# Substitutions in a minibinder against a HEPN domain

The target is a HEPN domain-containing protein from Selenomonas.

Target sequence: MKQGSRFMNDKRKKLPEMETLRDIAERNLQAAENILRNYPNDDGMLNIVGYHLQQCIELALKHVLETHAVKYPRTHDIDDLLDLLPEACADDFTSVAQYARIISQLESRTRYIKGYRVKLETIKDVLVVAQLTMRRL

Starting binder sequence: NKEKRQKIQRQLPLLIEVLRELLEAIKKAAKSDDDDDEDSEADIAFLISTFPFAADNLLDSIASQ

Structure prediction before any mutation:
């Protein structure tokens, strides 16, 4: 049953069956950019921006691991994913490494810490990191 | 101030990386014989829009007391 759709004889194969992790990472970046553009002074929305930036970077790293056939755990921790990167890729993600703890906290703190508000300064830095990351995929 | 130094230690390499990307995009555009190189122009426009985010934060960190 796993391969039933492979034998369709019409144009259904042109329709996307699933987005890749790269595609989903790009959607999270676009969401972060759109929210920041439309709500730059809304502290609650900045938390949402931070969450999406973390998701973008997490999914981008998982995409790289998948393209190199490297297994990875179900984690949101950016350092854990960076540790798994092939040596040949590591130089492409030095800015992710520099911000890894900050990025990981964007997921954990925005979801679980009552009253937490991410600083716009942090959002700007991590946005640049996410944008550079997506350029290098 | 230790916190200030730590911020600059992260922010400076980030700004340098954006500048390196921008320089490479400009070099690529300069070598192109294609009069309508939209990919290179889009890269340059994107990186120009990205630069203030990194630069402003670094400048704020240097100026902070």

All structures and binding effects here are computed predictions rather than measurements.

## Variant 1: E21Q

Problem: Is E21Q predicted to compromise binding relative to the baseline, the best design so far?

Solution: No, it is a predicted improvement and becomes the baseline. In the binder's first helix, E21 forms salt bridges with target R135 and R136, whereas neutral Q21 only grazes target L132 and R136. Binder R10 meanwhile gains contacts with target Q98 and Y99, so giving up the bridges may allow a better fit elsewhere.

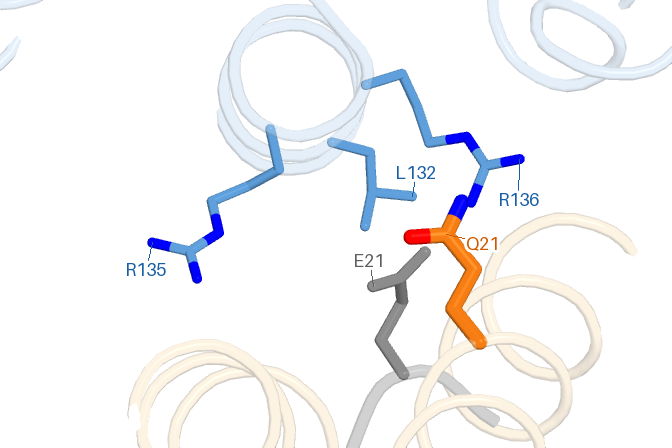
E21Q near target L132, R135 and R136, with the old side chain gray, the new one orange and target residues blue. Only one of the repeated predictions is pictured each time, with dashes for its possible hydrogen bonds; some don't hold up in repeat predictions, and the text doesn't count them.

## Variant 2: Q11K

Problem: I only have budget for variants predicted to improve binding. Does Q11K qualify?

Solution: It doesn't; predicted binding goes down. Q11, in the first helix, hydrogen-bonds to target D125 and makes a backbone hydrogen bond with target Y99. Lysine trades these for salt bridges to target E121 and D125, while binder R10 loses its new contacts. Matching charges apparently cannot replace this hydrogen-bond network.

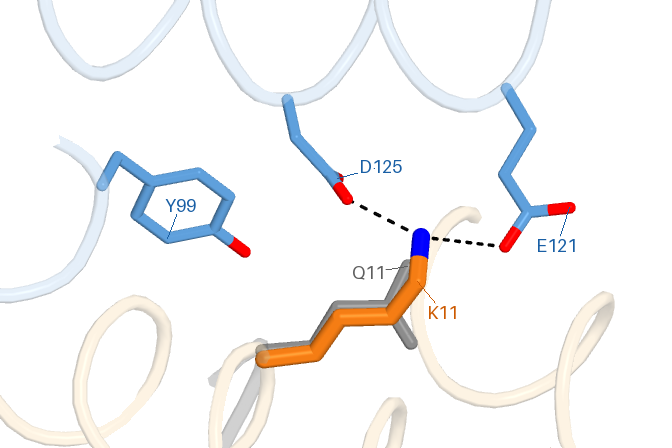
Q11K with target Y99, E121 and D125.

## Variant 3: F46D

Problem: Would ordering F46D give me a better predicted binder than I have now?

Solution: No, a much worse one. In the second helix, F46 lies against target Q131 and R135, while aspartate makes no lasting contact. The broad ring probably covers these long side chains in a way a short acid cannot.

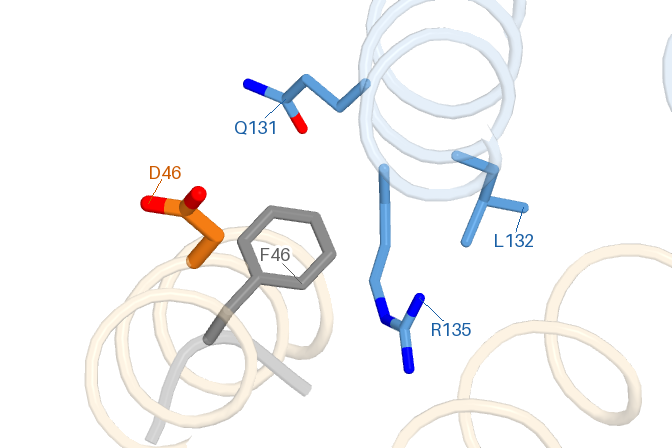
F46D with target Q131, L132 and R135.

## Variant 4: E24F

Problem: Is E24F expected to compromise binding relative to the baseline?

Solution: Yes, predicted binding suffers. E24, in the first helix, just reaches target R136. Phenylalanine finds no steady partner, and backbone hydrogen bonds involving binder R10, Q11 and A42 disappear. A greasy ring may be a poor match for this charged edge.

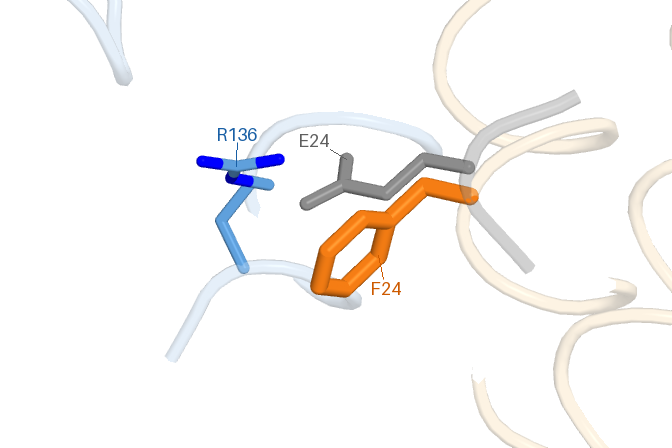
E24F near target R136.

## Variant 5: E24R

Problem: My budget covers only predicted gains in binding. Does E24R qualify?

Solution: It doesn't; predicted binding is flat. Arginine replaces the light contact with target R136 by a salt bridge to target D92, but brings its positive charge near R136. Attraction and repulsion may roughly cancel.

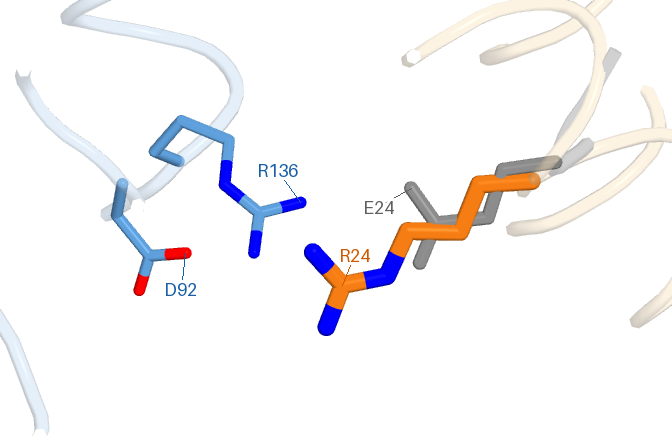
E24R with target D92 and R136.

## Variant 6: F53I

Problem: Would ordering F53I give me a better predicted binder?

Solution: No, a far worse one. F53, in the second helix, spans target K124, L127 and V128, whereas isoleucine reaches only V128. Being hydrophobic seems insufficient here without the ring's breadth.

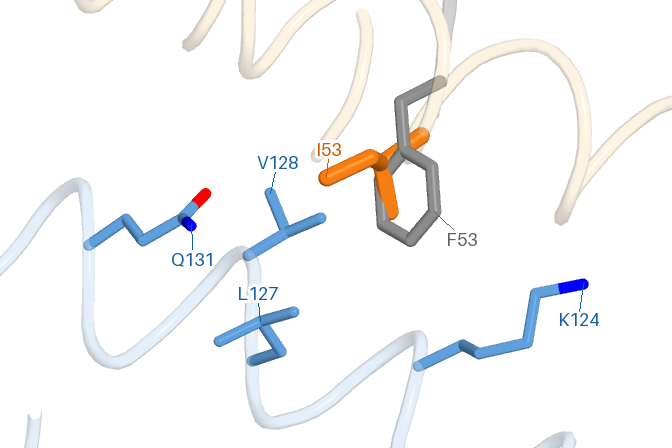
F53I with target K124, L127, V128 and Q131.

## Variant 7: K7T

Problem: Does K7T compromise predicted binding relative to the baseline?

Solution: No, it improves predicted binding and joins E21Q in the baseline. Early in the first helix, K7 forms a salt bridge with target E121; threonine only brushes target E121 and D125. Nothing else changes at the interface, so the contacts do not explain the gain.

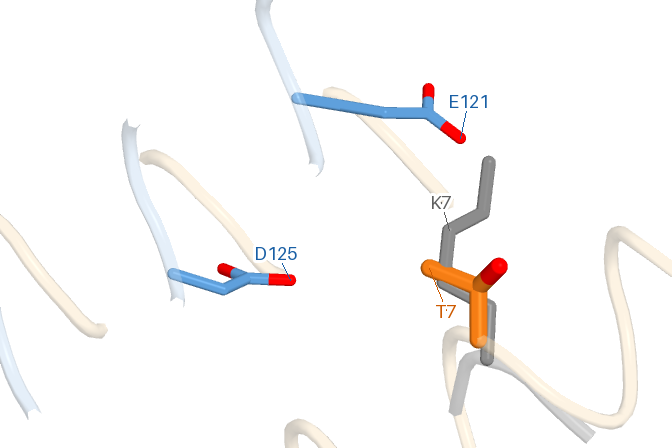
K7T with target E121 and D125.

## Variant 8: Q11E

Problem: I can only afford variants expected to improve binding. Does Q11E qualify?

Solution: It doesn't; predicted binding drops sharply. Glutamine's amide can donate a hydrogen bond to target D125, but glutamate puts a negative charge beside that acid, which likely repels it. The backbone bond with target Y99 also goes. Neither charge tried here does as well as glutamine.

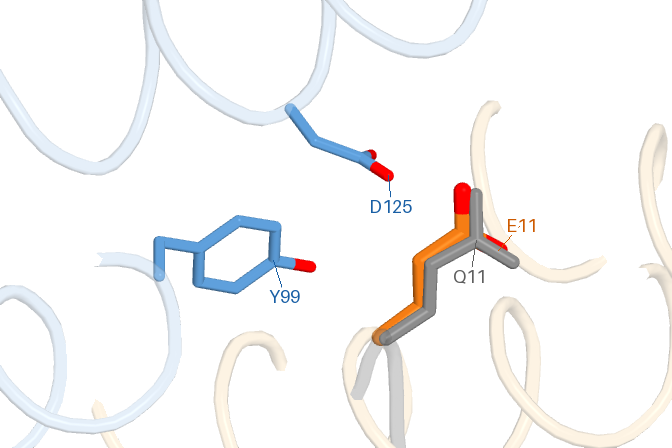
Q11E with target Y99 and D125.

## Variant 9: L14V

Problem: Would ordering L14V give me a better binder, going by the predictions?

Solution: No, a worse one. L14, in the first helix, nestles among target Y99, V128 and V129. Valine keeps the first two and adds target S95 but loses V129, suggesting that it fills this hydrophobic patch less completely.

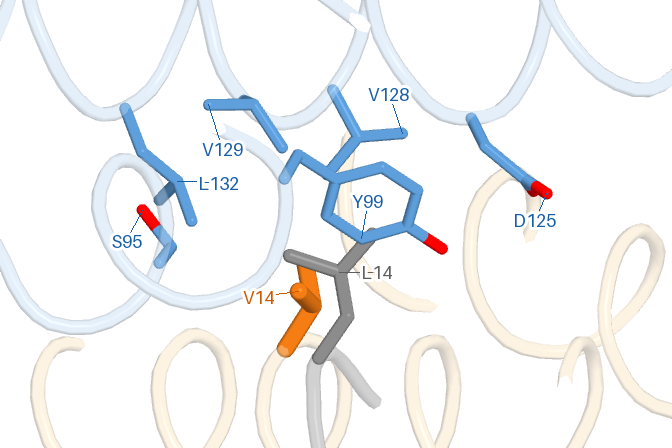
L14V among target S95, Y99, D125, V128, V129 and L132.

## Variant 10: D39N

Problem: Is D39N predicted to compromise binding relative to the baseline?

Solution: No, it matches the baseline, which stays unchanged. D39, in the second helix, makes only marginal contact with target R135, and asparagine makes none that persists. This charge seems to contribute little.

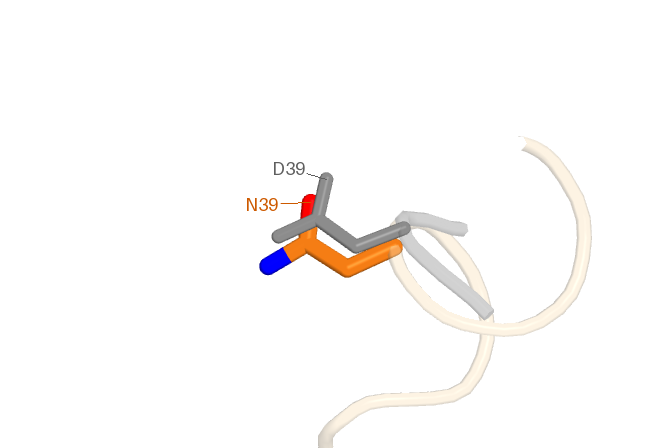
D39N, with no target residue close enough to draw.

## Variant 11: F46D

Problem: I only have budget for predicted improvements in binding. Does F46D qualify on the baseline that includes K7T?

Solution: It doesn't; predicted binding goes down. The ring now covers target L132 as well as Q131 and R135, while aspartate only skims R135. The opposite charge nearby apparently cannot repay the lost packing.

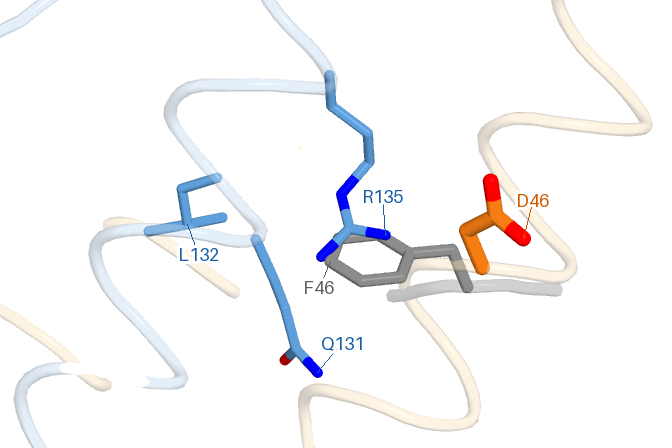
F46D with target Q131, L132 and R135.

## Variant 12: N57T

Problem: Would ordering N57T give me a better predicted binder than I have now?

Solution: No, a much worse one. Late in the second helix, N57 hydrogen-bonds to target D125 and the backbone of target K124. With threonine, the binder cannot be placed reliably on the target, so its contacts are unknown. This baseline may depend on the asparagine's bonds.

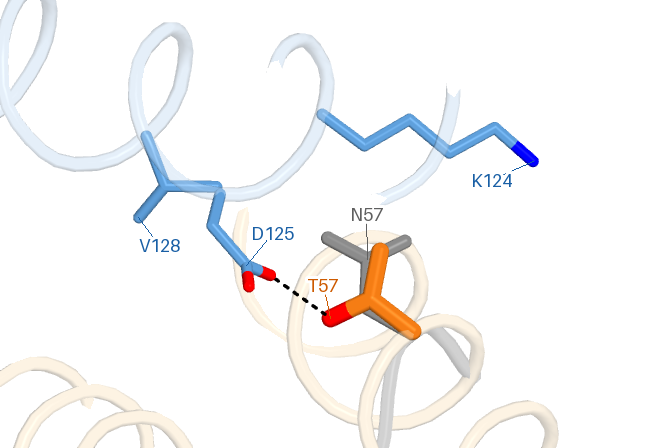
N57T with target K124, D125 and V128.

## Variant 13: L14H

Problem: Is L14H expected to compromise binding relative to the baseline?

Solution: Yes, the predicted loss is large. Leucine's contacts with target Y99, V128 and V129 give way to an uncertain binding arrangement. A flat, polar ring presumably fits this hydrophobic patch poorly.

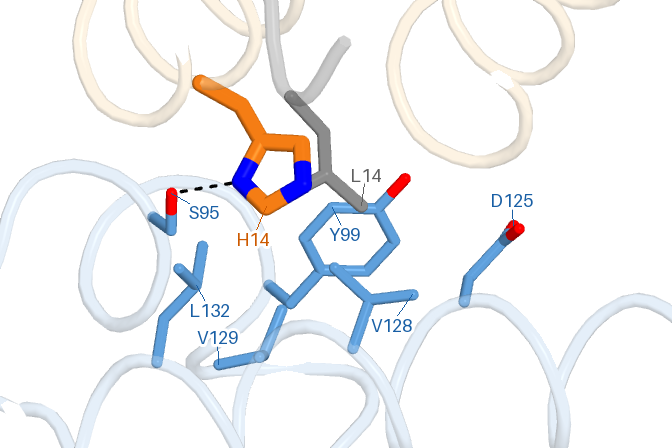
L14H among target S95, Y99, D125, V128, V129 and L132.

## Variant 14: E38A

Problem: My budget is reserved for predicted gains in binding. Does E38A qualify?

Solution: It doesn't; predicted binding stays level. Neither glutamate nor alanine at this second-helix position keeps contact with the target, which fits the lack of effect.

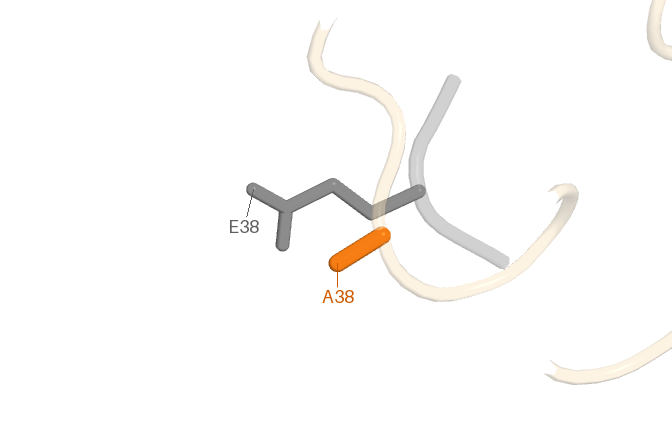
E38A, with no target residue close enough to draw.

## Variant 15: P13N/N57T

Problem: Would ordering P13N/N57T give me a better predicted binder?

Solution: Yes, a better one, and both substitutions enter the baseline. P13, in the first helix, has no steady target contact, whereas N13 hydrogen-bonds to target Q98. Binder R10 gains a backbone bond with Q98 too. T57 gives up asparagine's hydrogen bonds and rests against target E121 and K124.

N57T alone does badly on the same baseline, so P13N changes its prospects, perhaps by adding an anchor or removing a helix-straining proline. P13N is not tested alone, so whether T57 helps is unknown.

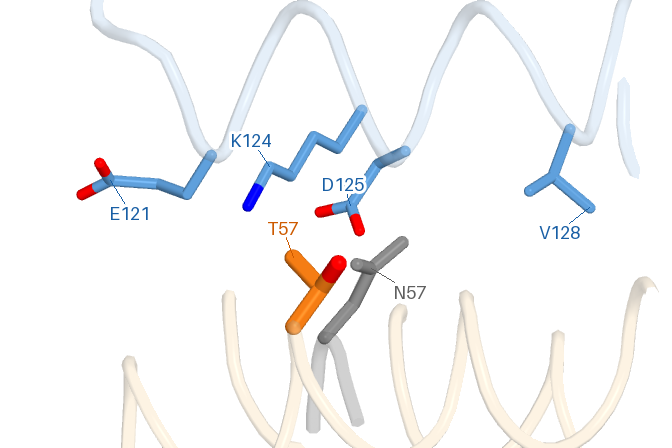
N57T from the paired variant, with target E121, K124, D125 and V128.

## Variant 16: Q21E/L47M

Problem: Does Q21E/L47M compromise predicted binding relative to the baseline?

Solution: Yes, severely. Q21 lies against target R136, while glutamate restores salt bridges to R135 and R136. In the second helix, L47 grazes target L132, and methionine leans on R135 instead. Binder R10 loses its backbone bonds with target Q98 and Y99 and its contact with I102. That may be the cost, though this variant cannot separate the two substitutions.

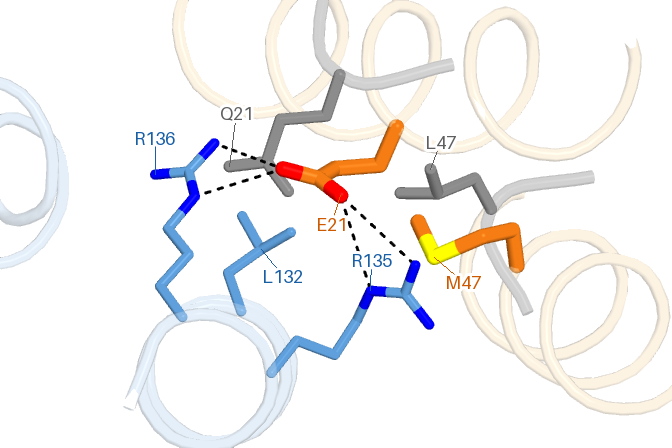
Q21E/L47M with target L132, R135 and R136.

## Variant 17: L14I/R20E

Problem: I can only fund variants predicted to improve binding. Does L14I/R20E qualify?

Solution: It doesn't; predicted binding falls steeply. I14 touches the same target residues as leucine: Y99, D125, V128 and V129. R20E, also in the first helix, removes a positive charge near target R136 and leaves a faint contact. Binder E17 gains a salt bridge to R136, but binder R10 suffers the same losses as in the previous variant. Neither substitution can be blamed alone.

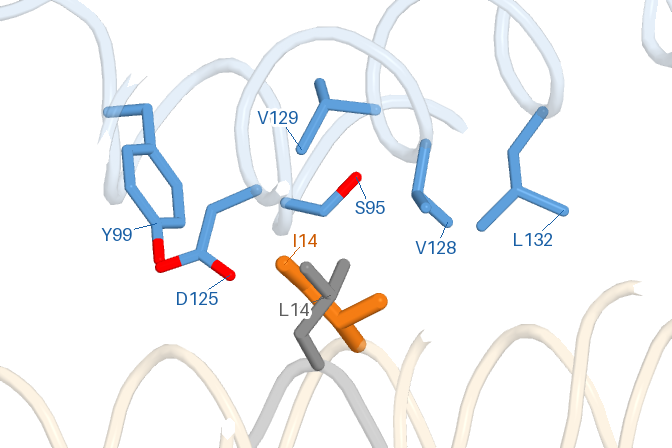
L14I from the paired variant, with target S95, Y99, D125, V128, V129 and L132.

## Variant 18: Q21E

Problem: Would ordering Q21E alone give me a better predicted binder?

Solution: No, a far worse one, so it needs no help from L47M to do harm. Glutamate again replaces glutamine's contact with target R136 by salt bridges to R135 and R136, and binder R10 again loses those contacts with target Q98, Y99 and I102. This mirrors the first variant, suggesting that the bridges draw the helix into a less favorable position.

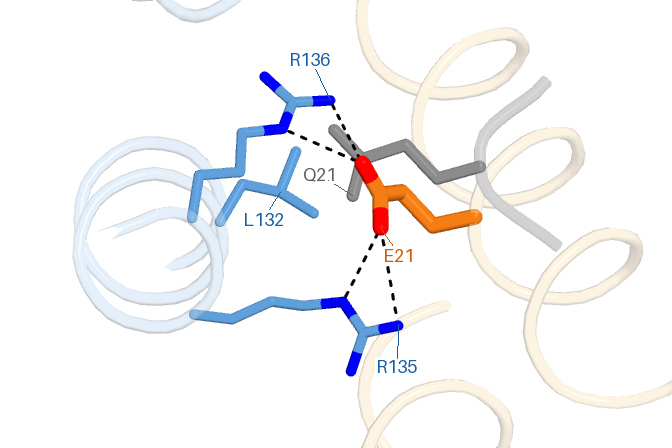
Q21E with target L132, R135 and R136.

## Variant 19: A29Y

Problem: Is A29Y predicted to compromise binding relative to the baseline?

Solution: No, it matches the baseline and is not carried forward. Neither alanine nor tyrosine at this first-helix position engages the target, so the added bulk seems to make no difference.

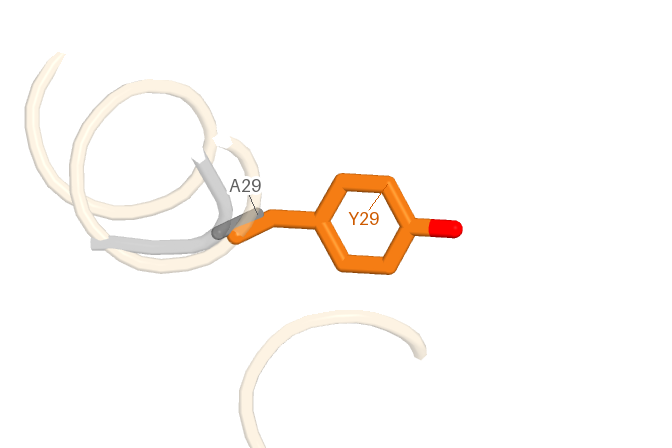
A29Y, with no target residue close enough to draw.

## What this target wants from a binder

The best design is variant 15, carrying K7T/P13N/E21Q/N57T. Its interface is modelled with confidence, and its predicted binding is far better than the starting design's.

Final binder sequence: NKEKRQTIQRQLNLLIEVLRQLLEAIKKAAKSDDDDDEDSEADIAFLISTFPFAADTLLDSIASQ

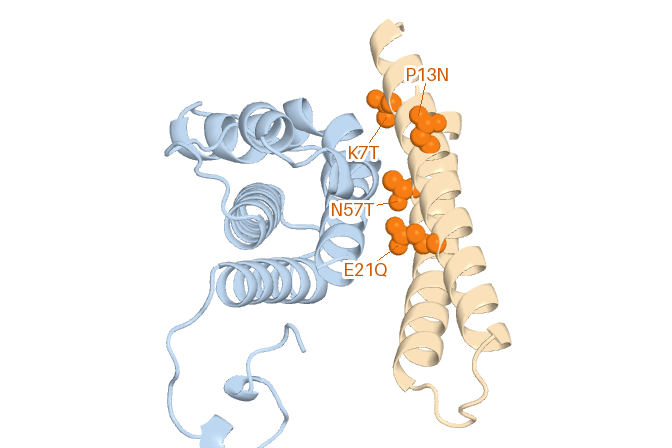
The final complex, with the target pale blue, the binder pale orange and the side chains that differ from the start as orange spheres.

The predictions favor a hydrophobic center, with binder L14 against target Y99, V128 and V129. Two broad rings add to it: binder F46 over target Q131, L132 and R135, and binder F53 over target K124, L127 and V128.

Around that center, they favor neutral polar side chains: binder Q11 bonding to target D125, binder N13 bonding to target Q98, and binder Q21 beside target R136. Binder R10's contacts with target Q98, Y99 and I102 accompany the best design and vanish in several poor ones. Threonine is preferred to lysine at binder position 7, but succeeds at 57 only alongside N13.

The predictions argue against valine or histidine at binder position 14, losing either ring, a charge at 11, glutamate at 21 and phenylalanine at 24. The substitutions tried at 29, 38 and 39 change little. Above all, an extra salt bridge does not guarantee better predicted binding, especially when packing or hydrogen bonds are lost along with it.